Interviewer: The target is a molybdopterin synthase sulfur carrier subunit from Arcobacteraceae, and the binder is a nanobody, numbered sequentially along its chain.

Target: MAKVYIPRTLRLFTNGDFEIILGGEKISDVVSNLVGKYQDLENYIFTNEGRLKSFVNIYLNEEDIKRLDNLETKVYDDDKILLVPSITD

Starting design: QVQLQESGGGLVQPGGSLRLSCAASGDISKFLEMGWYRQSPGKQRELVATIEMGGGTYHVYSVKGRFTISRENAKNAWYLQMNSLKPEDTGVYYCHAYSFKYGESWGQGTQVTVSS

In silico complex, binder last:
Amino acid sequence: MAKVYIPRTLRLFTNGDFEIILGGEKISDVVSNLVGKYQDLENYIFTNEGRLKSFVNIYLNEEDIKRLDNLETKVYDDDKILLVPSITD
Amino acid sequence: QVQLQESGGGLVQPGGSLRLSCAASGDISKFLEMGWYRQSPGKQRELVATIEMGGGTYHVYSVKGRFTISRENAKNAWYLQMNSLKPEDTGVYYCHAYSFKYGESWGQGTQVTVSS
């Protein structure tokens, strides 16, 4: 199971939860399970067509998944995932 | 584990400016979130501003447009520029950080007093 960190700006949608243990074999699975648990996140991180919004960045073990296999990046037990909106207020 | 030390607090007149600094003992490029909180006497500590690993910032409504959070990874430090200070900004300001390795870390606090 991987540990997902929710930044301060998104915790309104997770009822204040900021460290969440989720399963999945790849990043897309983990993100789907995340929005399955916190449905209010869905419109924030996905387009209506099911793609990640361009402002949402994901890091796996401190590496931007754009430098890996994007949403197909494999996830193993004890991996650490950071979800970061790059929208500056 | 990670030690955080604030500096730059003090006494200032309304309308004045201060710049707070937070120095970290660790590599802040590994921090997921860095921020500033404040606490007025008799009140709970409240969020002021955050900056995330990717560079995104957030400021609470009461300080937006007056305060600016920034960071310098090369110096292992982040800052709060406070302009147009008001008496209601008075309080103890704490720097805060989160990383997977160390969890939450807090500074000891620096006093900011805005008074005539």

How does it sit?

Designer: The prediction cannot place it reliably on the target. All structures and binding outcomes here are computed, with no experimental support. Each step mutates the baseline, the best design so far.

Interviewer: What does E33Y+Y58S do, in the binder's CDR1 and CDR2 loops?

Designer: Neither old residue has known contacts, and predicted affinity decreases. The variant also lacks a dependable pose, so contacts cannot explain why.

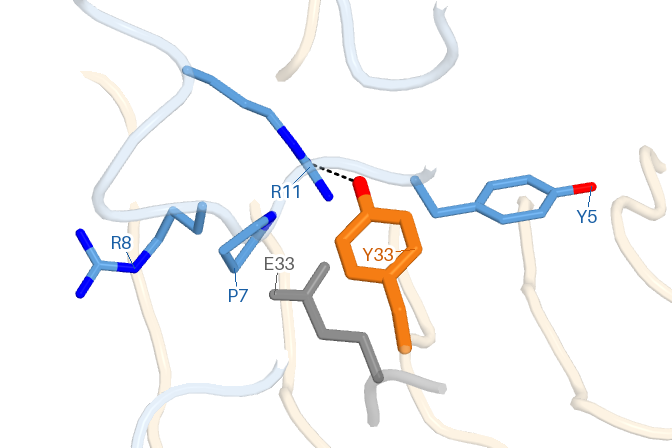
E33Y near target Tyr5, Pro7, Arg8 and Arg11, with the old side chain gray, the new one orange and target residues blue. Here and below, any dashes link polar atoms that lie close in one sampled model; the description keeps to bonds found in a majority of the models.

Interviewer: And K30D+G55S+T57N+F100E, across all three loops?

Designer: Again there are no old contacts to consult. The set scores below the baseline. It adds negative charge, but its placement stays too uncertain to suggest a cause.

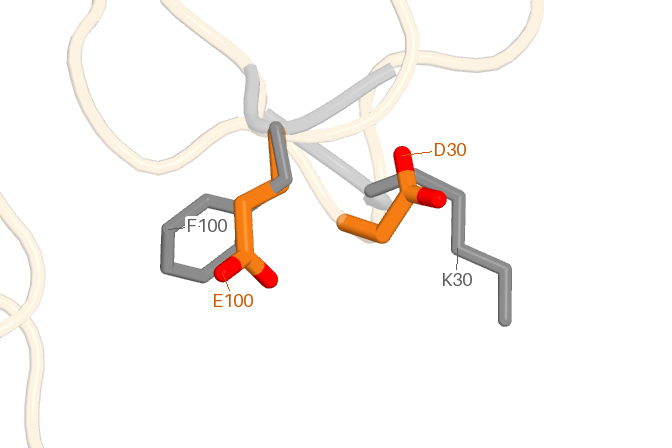
F100E and K30D in overlay, with no target residue close enough to draw.

Interviewer: What about Y98M+F100I in CDR3?

Designer: Two aromatics with no established partners become aliphatic. The calculation disfavors this, and still no clear pose emerges.

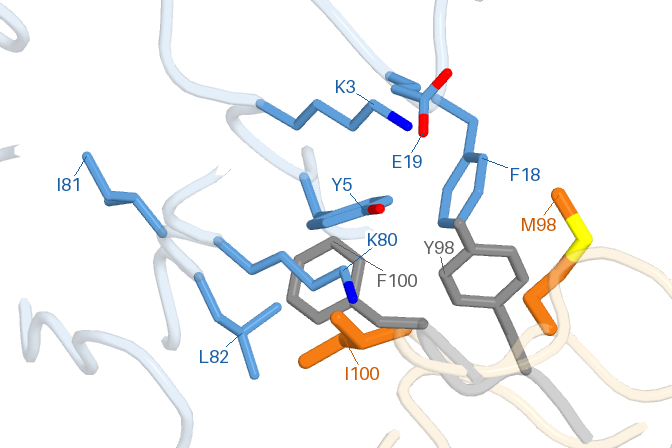
F100I and Y98M near target Tyr5, Phe18, Lys80 and Leu82.

Interviewer: How does L32I+S99T fare?

Designer: Leu32 in CDR1 and Ser99 in CDR3 have no assigned contacts. Predicted affinity increases, making this the baseline, and a credible pose appears. Ile32 rests against target Tyr5 and Leu82, while Thr99 grazes target Lys80. Both new side chains are beta-branched and may steady their loops, though their contributions cannot be separated.

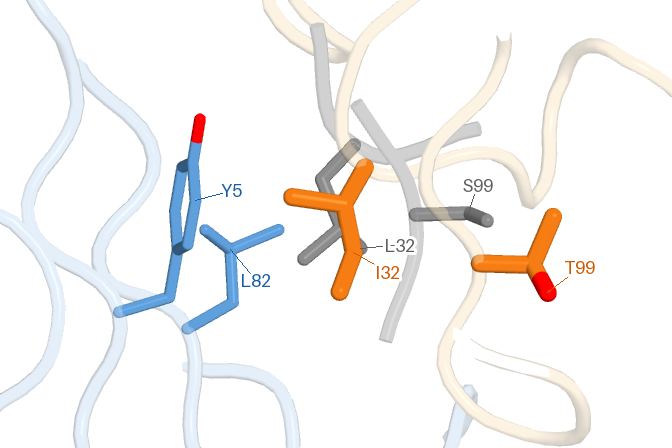
L32I and S99T with target Tyr5 and Leu82.

Interviewer: What happens with E33Y+G55R?

Designer: Binder Glu33 hydrogen-bonds to target Tyr5 and forms a salt bridge with Arg8; Gly55 in CDR2 brushes target Ile87. The variant is predicted to bind far worse, with no reliable pose. Removing an acid and adding a positive charge probably suits this arginine-bearing patch poorly.

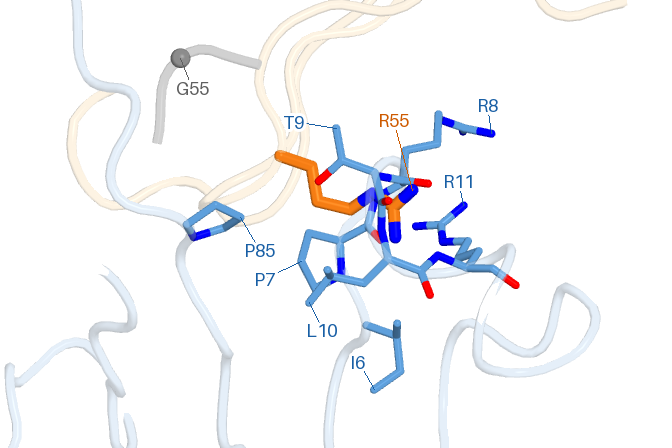
G55R overlaid on the earlier pose, near target Arg8, Thr9, Arg11 and Pro85.

Interviewer: And M34S+M53F+Y58D+E104N?

Designer: In CDR2, Met53 lies against target Tyr59 and Leu82, and Tyr58 against target Arg8. Met34 and Glu104 have no lasting contacts. Predicted affinity is lower. Phe53 keeps both partners, but Asp58 only skims Arg8, and binder Phe100 loses target Asn61. Gains elsewhere, including a salt bridge from binder Lys30 to target Glu62, apparently fail to compensate.

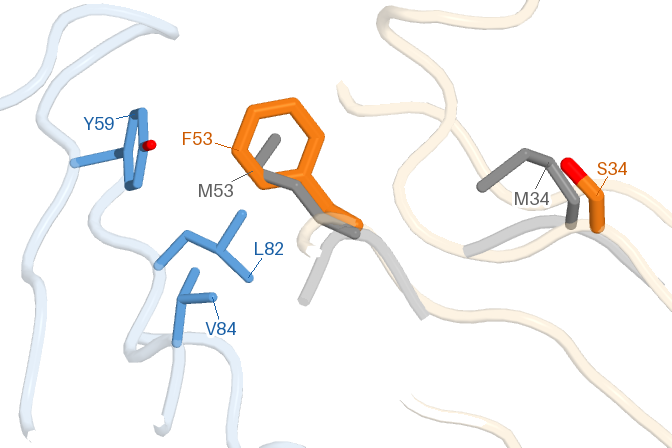
M53F and M34S with target Tyr59, Leu82 and Val84.

Interviewer: What comes of F100A+K101N?

Designer: Binder Phe100 nestles among target Asn61, Glu62, Lys80 and Leu82, with a backbone hydrogen bond to Lys80. Lys101 has no steady partner. The pair scores far below the baseline, and the pose becomes uncertain. Alanine cannot fill the ring's space, the likeliest explanation.

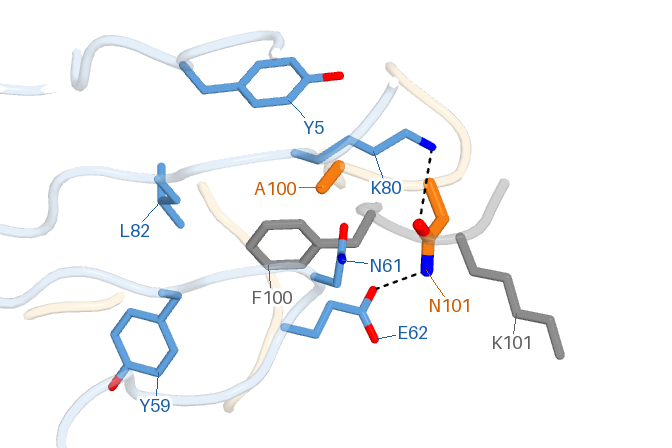
F100A and K101N near target Asn61, Glu62, Lys80 and Leu82.

Interviewer: How about Y58W+G103D?

Designer: Binder Tyr58 leans on target Arg8, while Gly103 in CDR3 makes no consistent contact. The calculation favors the pair, and both are carried forward. Trp58 stays on Arg8, Asp103 forms a salt bridge with target Lys80, and binder Tyr98 gains target Phe18. A broader ring against arginine and a new charge pair could each help.

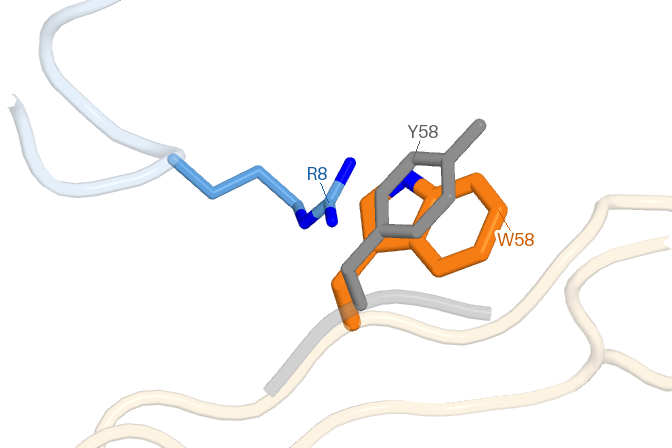
Y58W beside target Arg8.

Interviewer: And W58D+D103G?

Designer: These replace the binder's ring on target Arg8 and its acid at target Lys80. Predicted affinity decreases. Asp58 still contacts Arg8, but Gly103 loses the salt bridge. Either that loss or the smaller surface at 58 could be responsible; an acid near arginine does not automatically pay off.

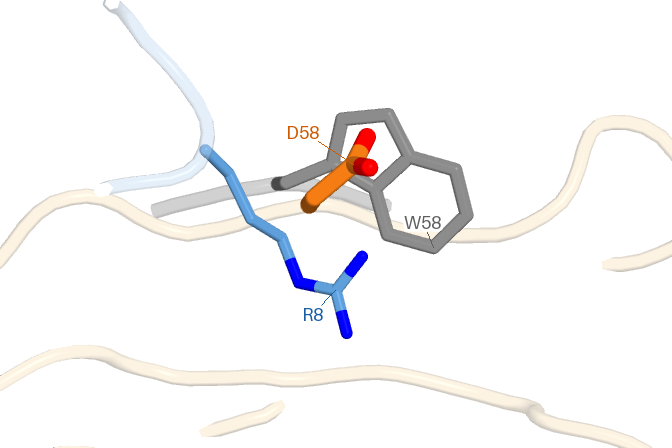
W58D beside target Arg8.

Interviewer: What does I51N+E52K+K101H+D103I do?

Designer: In CDR2, Ile51 has no regular target contact, while Glu52 sits against target Pro7 and hydrogen-bonds to the backbone of Arg8. Binder Lys101 grazes target Glu62 and Lys80, and Asp103 pairs with Lys80. Predicted affinity is far lower, and no trustworthy pose remains. Losing two acids that face positive residues is a plausible cause.

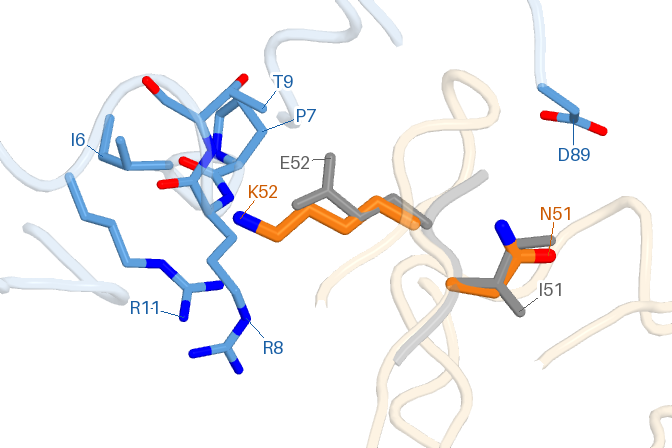
E52K and I51N overlaid on the earlier pose, near target Pro7, Arg8, Thr9 and Arg11.

Interviewer: What about I51T+F100I?

Designer: Binder Ile51 has no steady partner, and Phe100 occupies its site beside target Lys80 and Leu82. The calculation strongly disfavors the pair and cannot place it. Isoleucine is hydrophobic but may not substitute for a flat ring; Thr51 could also disturb the nanobody's own packing.

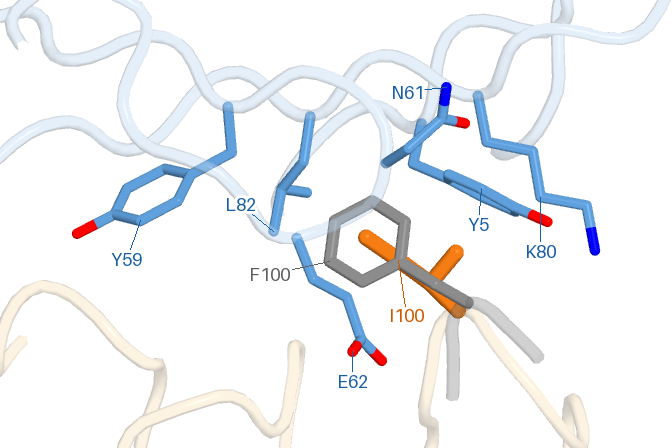
F100I near target Asn61, Glu62, Lys80 and Leu82.

Interviewer: How does M53L+G55W+G56Q+Y98F fare?

Designer: Binder Met53 covers target Tyr59, Leu82 and Val84, both glycines brush target Ile87, and Tyr98 meets target Tyr5 and Phe18. The variant is predicted to bind better and becomes the baseline. Leu53 and Phe98 keep those partners, Trp55 still only brushes Ile87, and Gln56 now rests on target Thr9. That contact or a snugger hydrophobic fit may help, but no mutation is isolated.

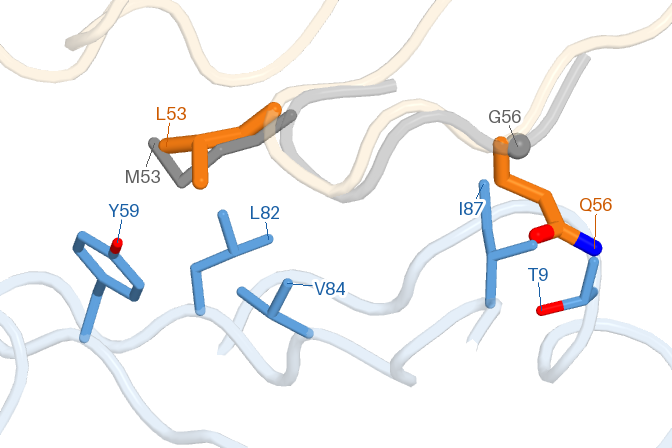
M53L and G56Q with target Thr9, Tyr59, Leu82, Val84 and Ile87.

Interviewer: And E33R+F98Y?

Designer: Binder Glu33 now forms salt bridges with target Arg8 and Arg11, and Phe98 lies against target Tyr5 and Phe18. Predicted affinity decreases sharply, leaving no dependable pose. Earlier baselines accommodate Tyr98, so repulsion between Arg33 and the target's arginines is the stronger suspect.

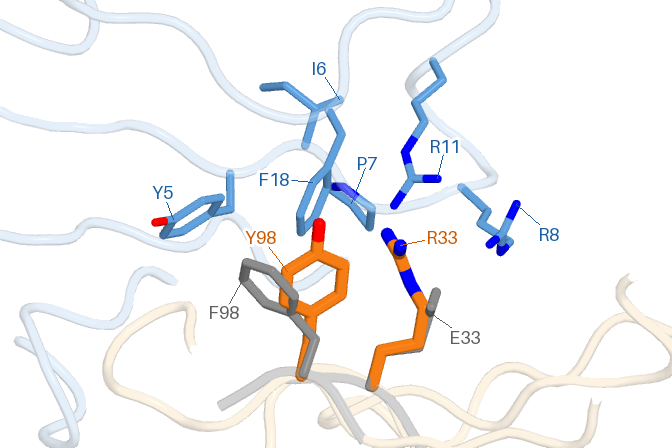
E33R and F98Y overlaid on the earlier pose, near target Tyr5, Arg8, Arg11 and Phe18.

Interviewer: What happens with E52D+Q56V?

Designer: Binder Glu52 reaches target Pro7 and the Arg8 backbone, while Gln56 touches target Thr9. This scores far below the baseline, and the placement turns unreliable. Aspartate keeps the charge but may be too short for the hydrogen bond. Valine might also strain the loop.

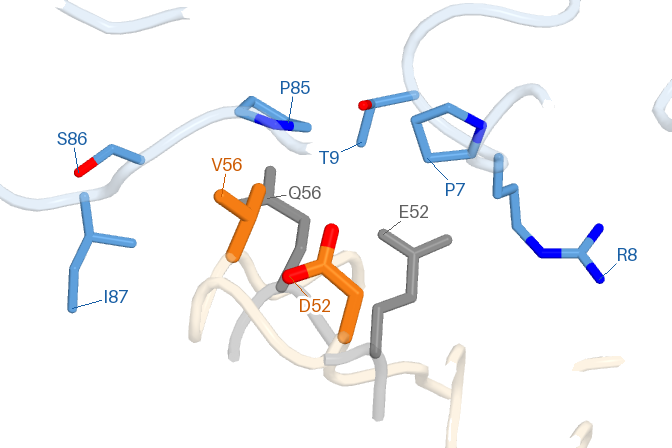
Q56V and E52D near target Pro7, Arg8, Thr9 and Ile87.

Interviewer: What about L53F+W58Y+K101R+D103G?

Designer: Binder Leu53 covers the target's Tyr59, Leu82 and Val84 patch. Trp58, Lys101 and Asp103 meet target Arg8, Glu62 and Lys80, respectively. The set is predicted to bind much worse and has no clear pose. Phe53, Tyr58 and Gly103 each appear in earlier designs that hold a pose, so the damage may be cumulative or involve Arg101.

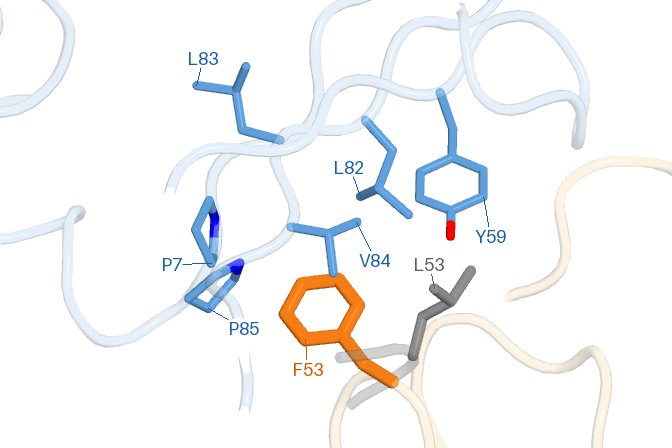
L53F near target Tyr59, Leu82 and Val84.

Interviewer: And E52Q+G54D+F100S+K101P?

Designer: Binder Glu52 bonds to the target's Arg8 backbone, and Gly54 skims target Val84, Pro85 and Ile87. Phe100 fills its usual site, with Lys101 against target Glu62. Predicted affinity is far lower, and the pose is unresolved. Losing the ring and the acid could explain it, as could proline distorting CDR3.

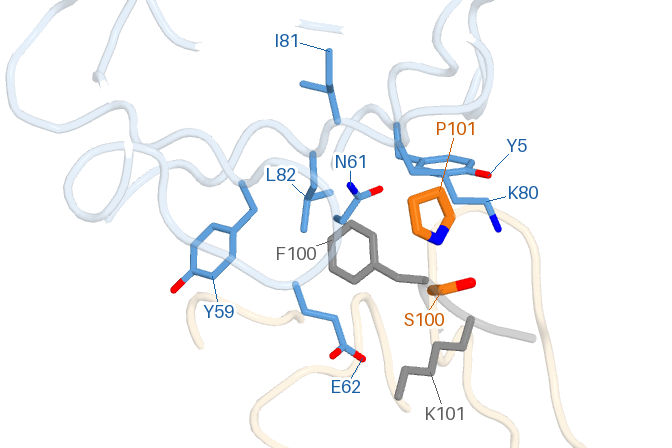
F100S and K101P overlaid on the earlier pose, near target Asn61, Glu62, Lys80 and Leu82.

Interviewer: Which design is best overall?

Designer: The one carrying L32I+M53L+G55W+G56Q+Y58W+Y98F+S99T+G103D. Its predicted affinity is far higher than the start's, and its interface is modelled with confidence.

Final design: QVQLQESGGGLVQPGGSLRLSCAASGDISKFIEMGWYRQSPGKQRELVATIELGWQTWHVYSVKGRFTISRENAKNAWYLQMNSLKPEDTGVYYCHAFTFKYDESWGQGTQVTVSS

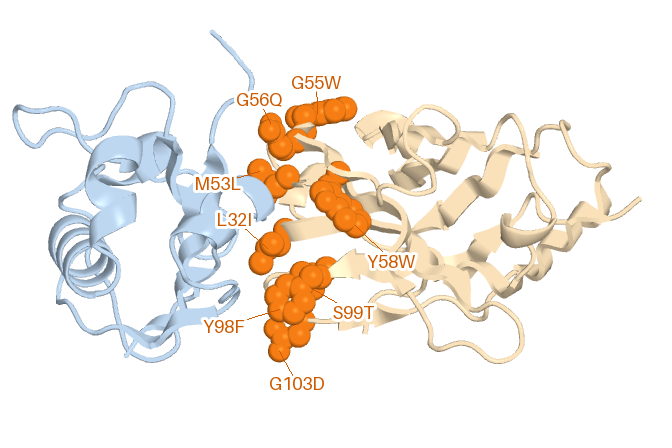
The final complex, with the target pale blue, the binder pale orange and side chains that differ from the start as orange spheres.

Interviewer: What does this target want from a binder?

Designer: The predictions favor hydrophobic packing on its strands: binder Ile32 and Phe98 on target Tyr5 and Phe18, Leu53 on target Tyr59, Leu82 and Val84, and the Phe100 ring beside target Lys80 and Leu82.

Around that, they favor matched charges and polar contacts. Binder Glu33 pairs with target Arg8 and Arg11, Glu52 reaches the Arg8 backbone, and Asp103 pairs with target Lys80. Binder Thr50 hydrogen-bonds to Arg8 and Trp58 lies against it, while Gln56 meets target Thr9, and Lys30 and Lys101 flank target Glu62.

They disfavor designs that put positive charge near the target's arginines, replace either glutamate at 33 or 52, or remove the ring at 100. Since every step changes several residues, these preferences remain inferences.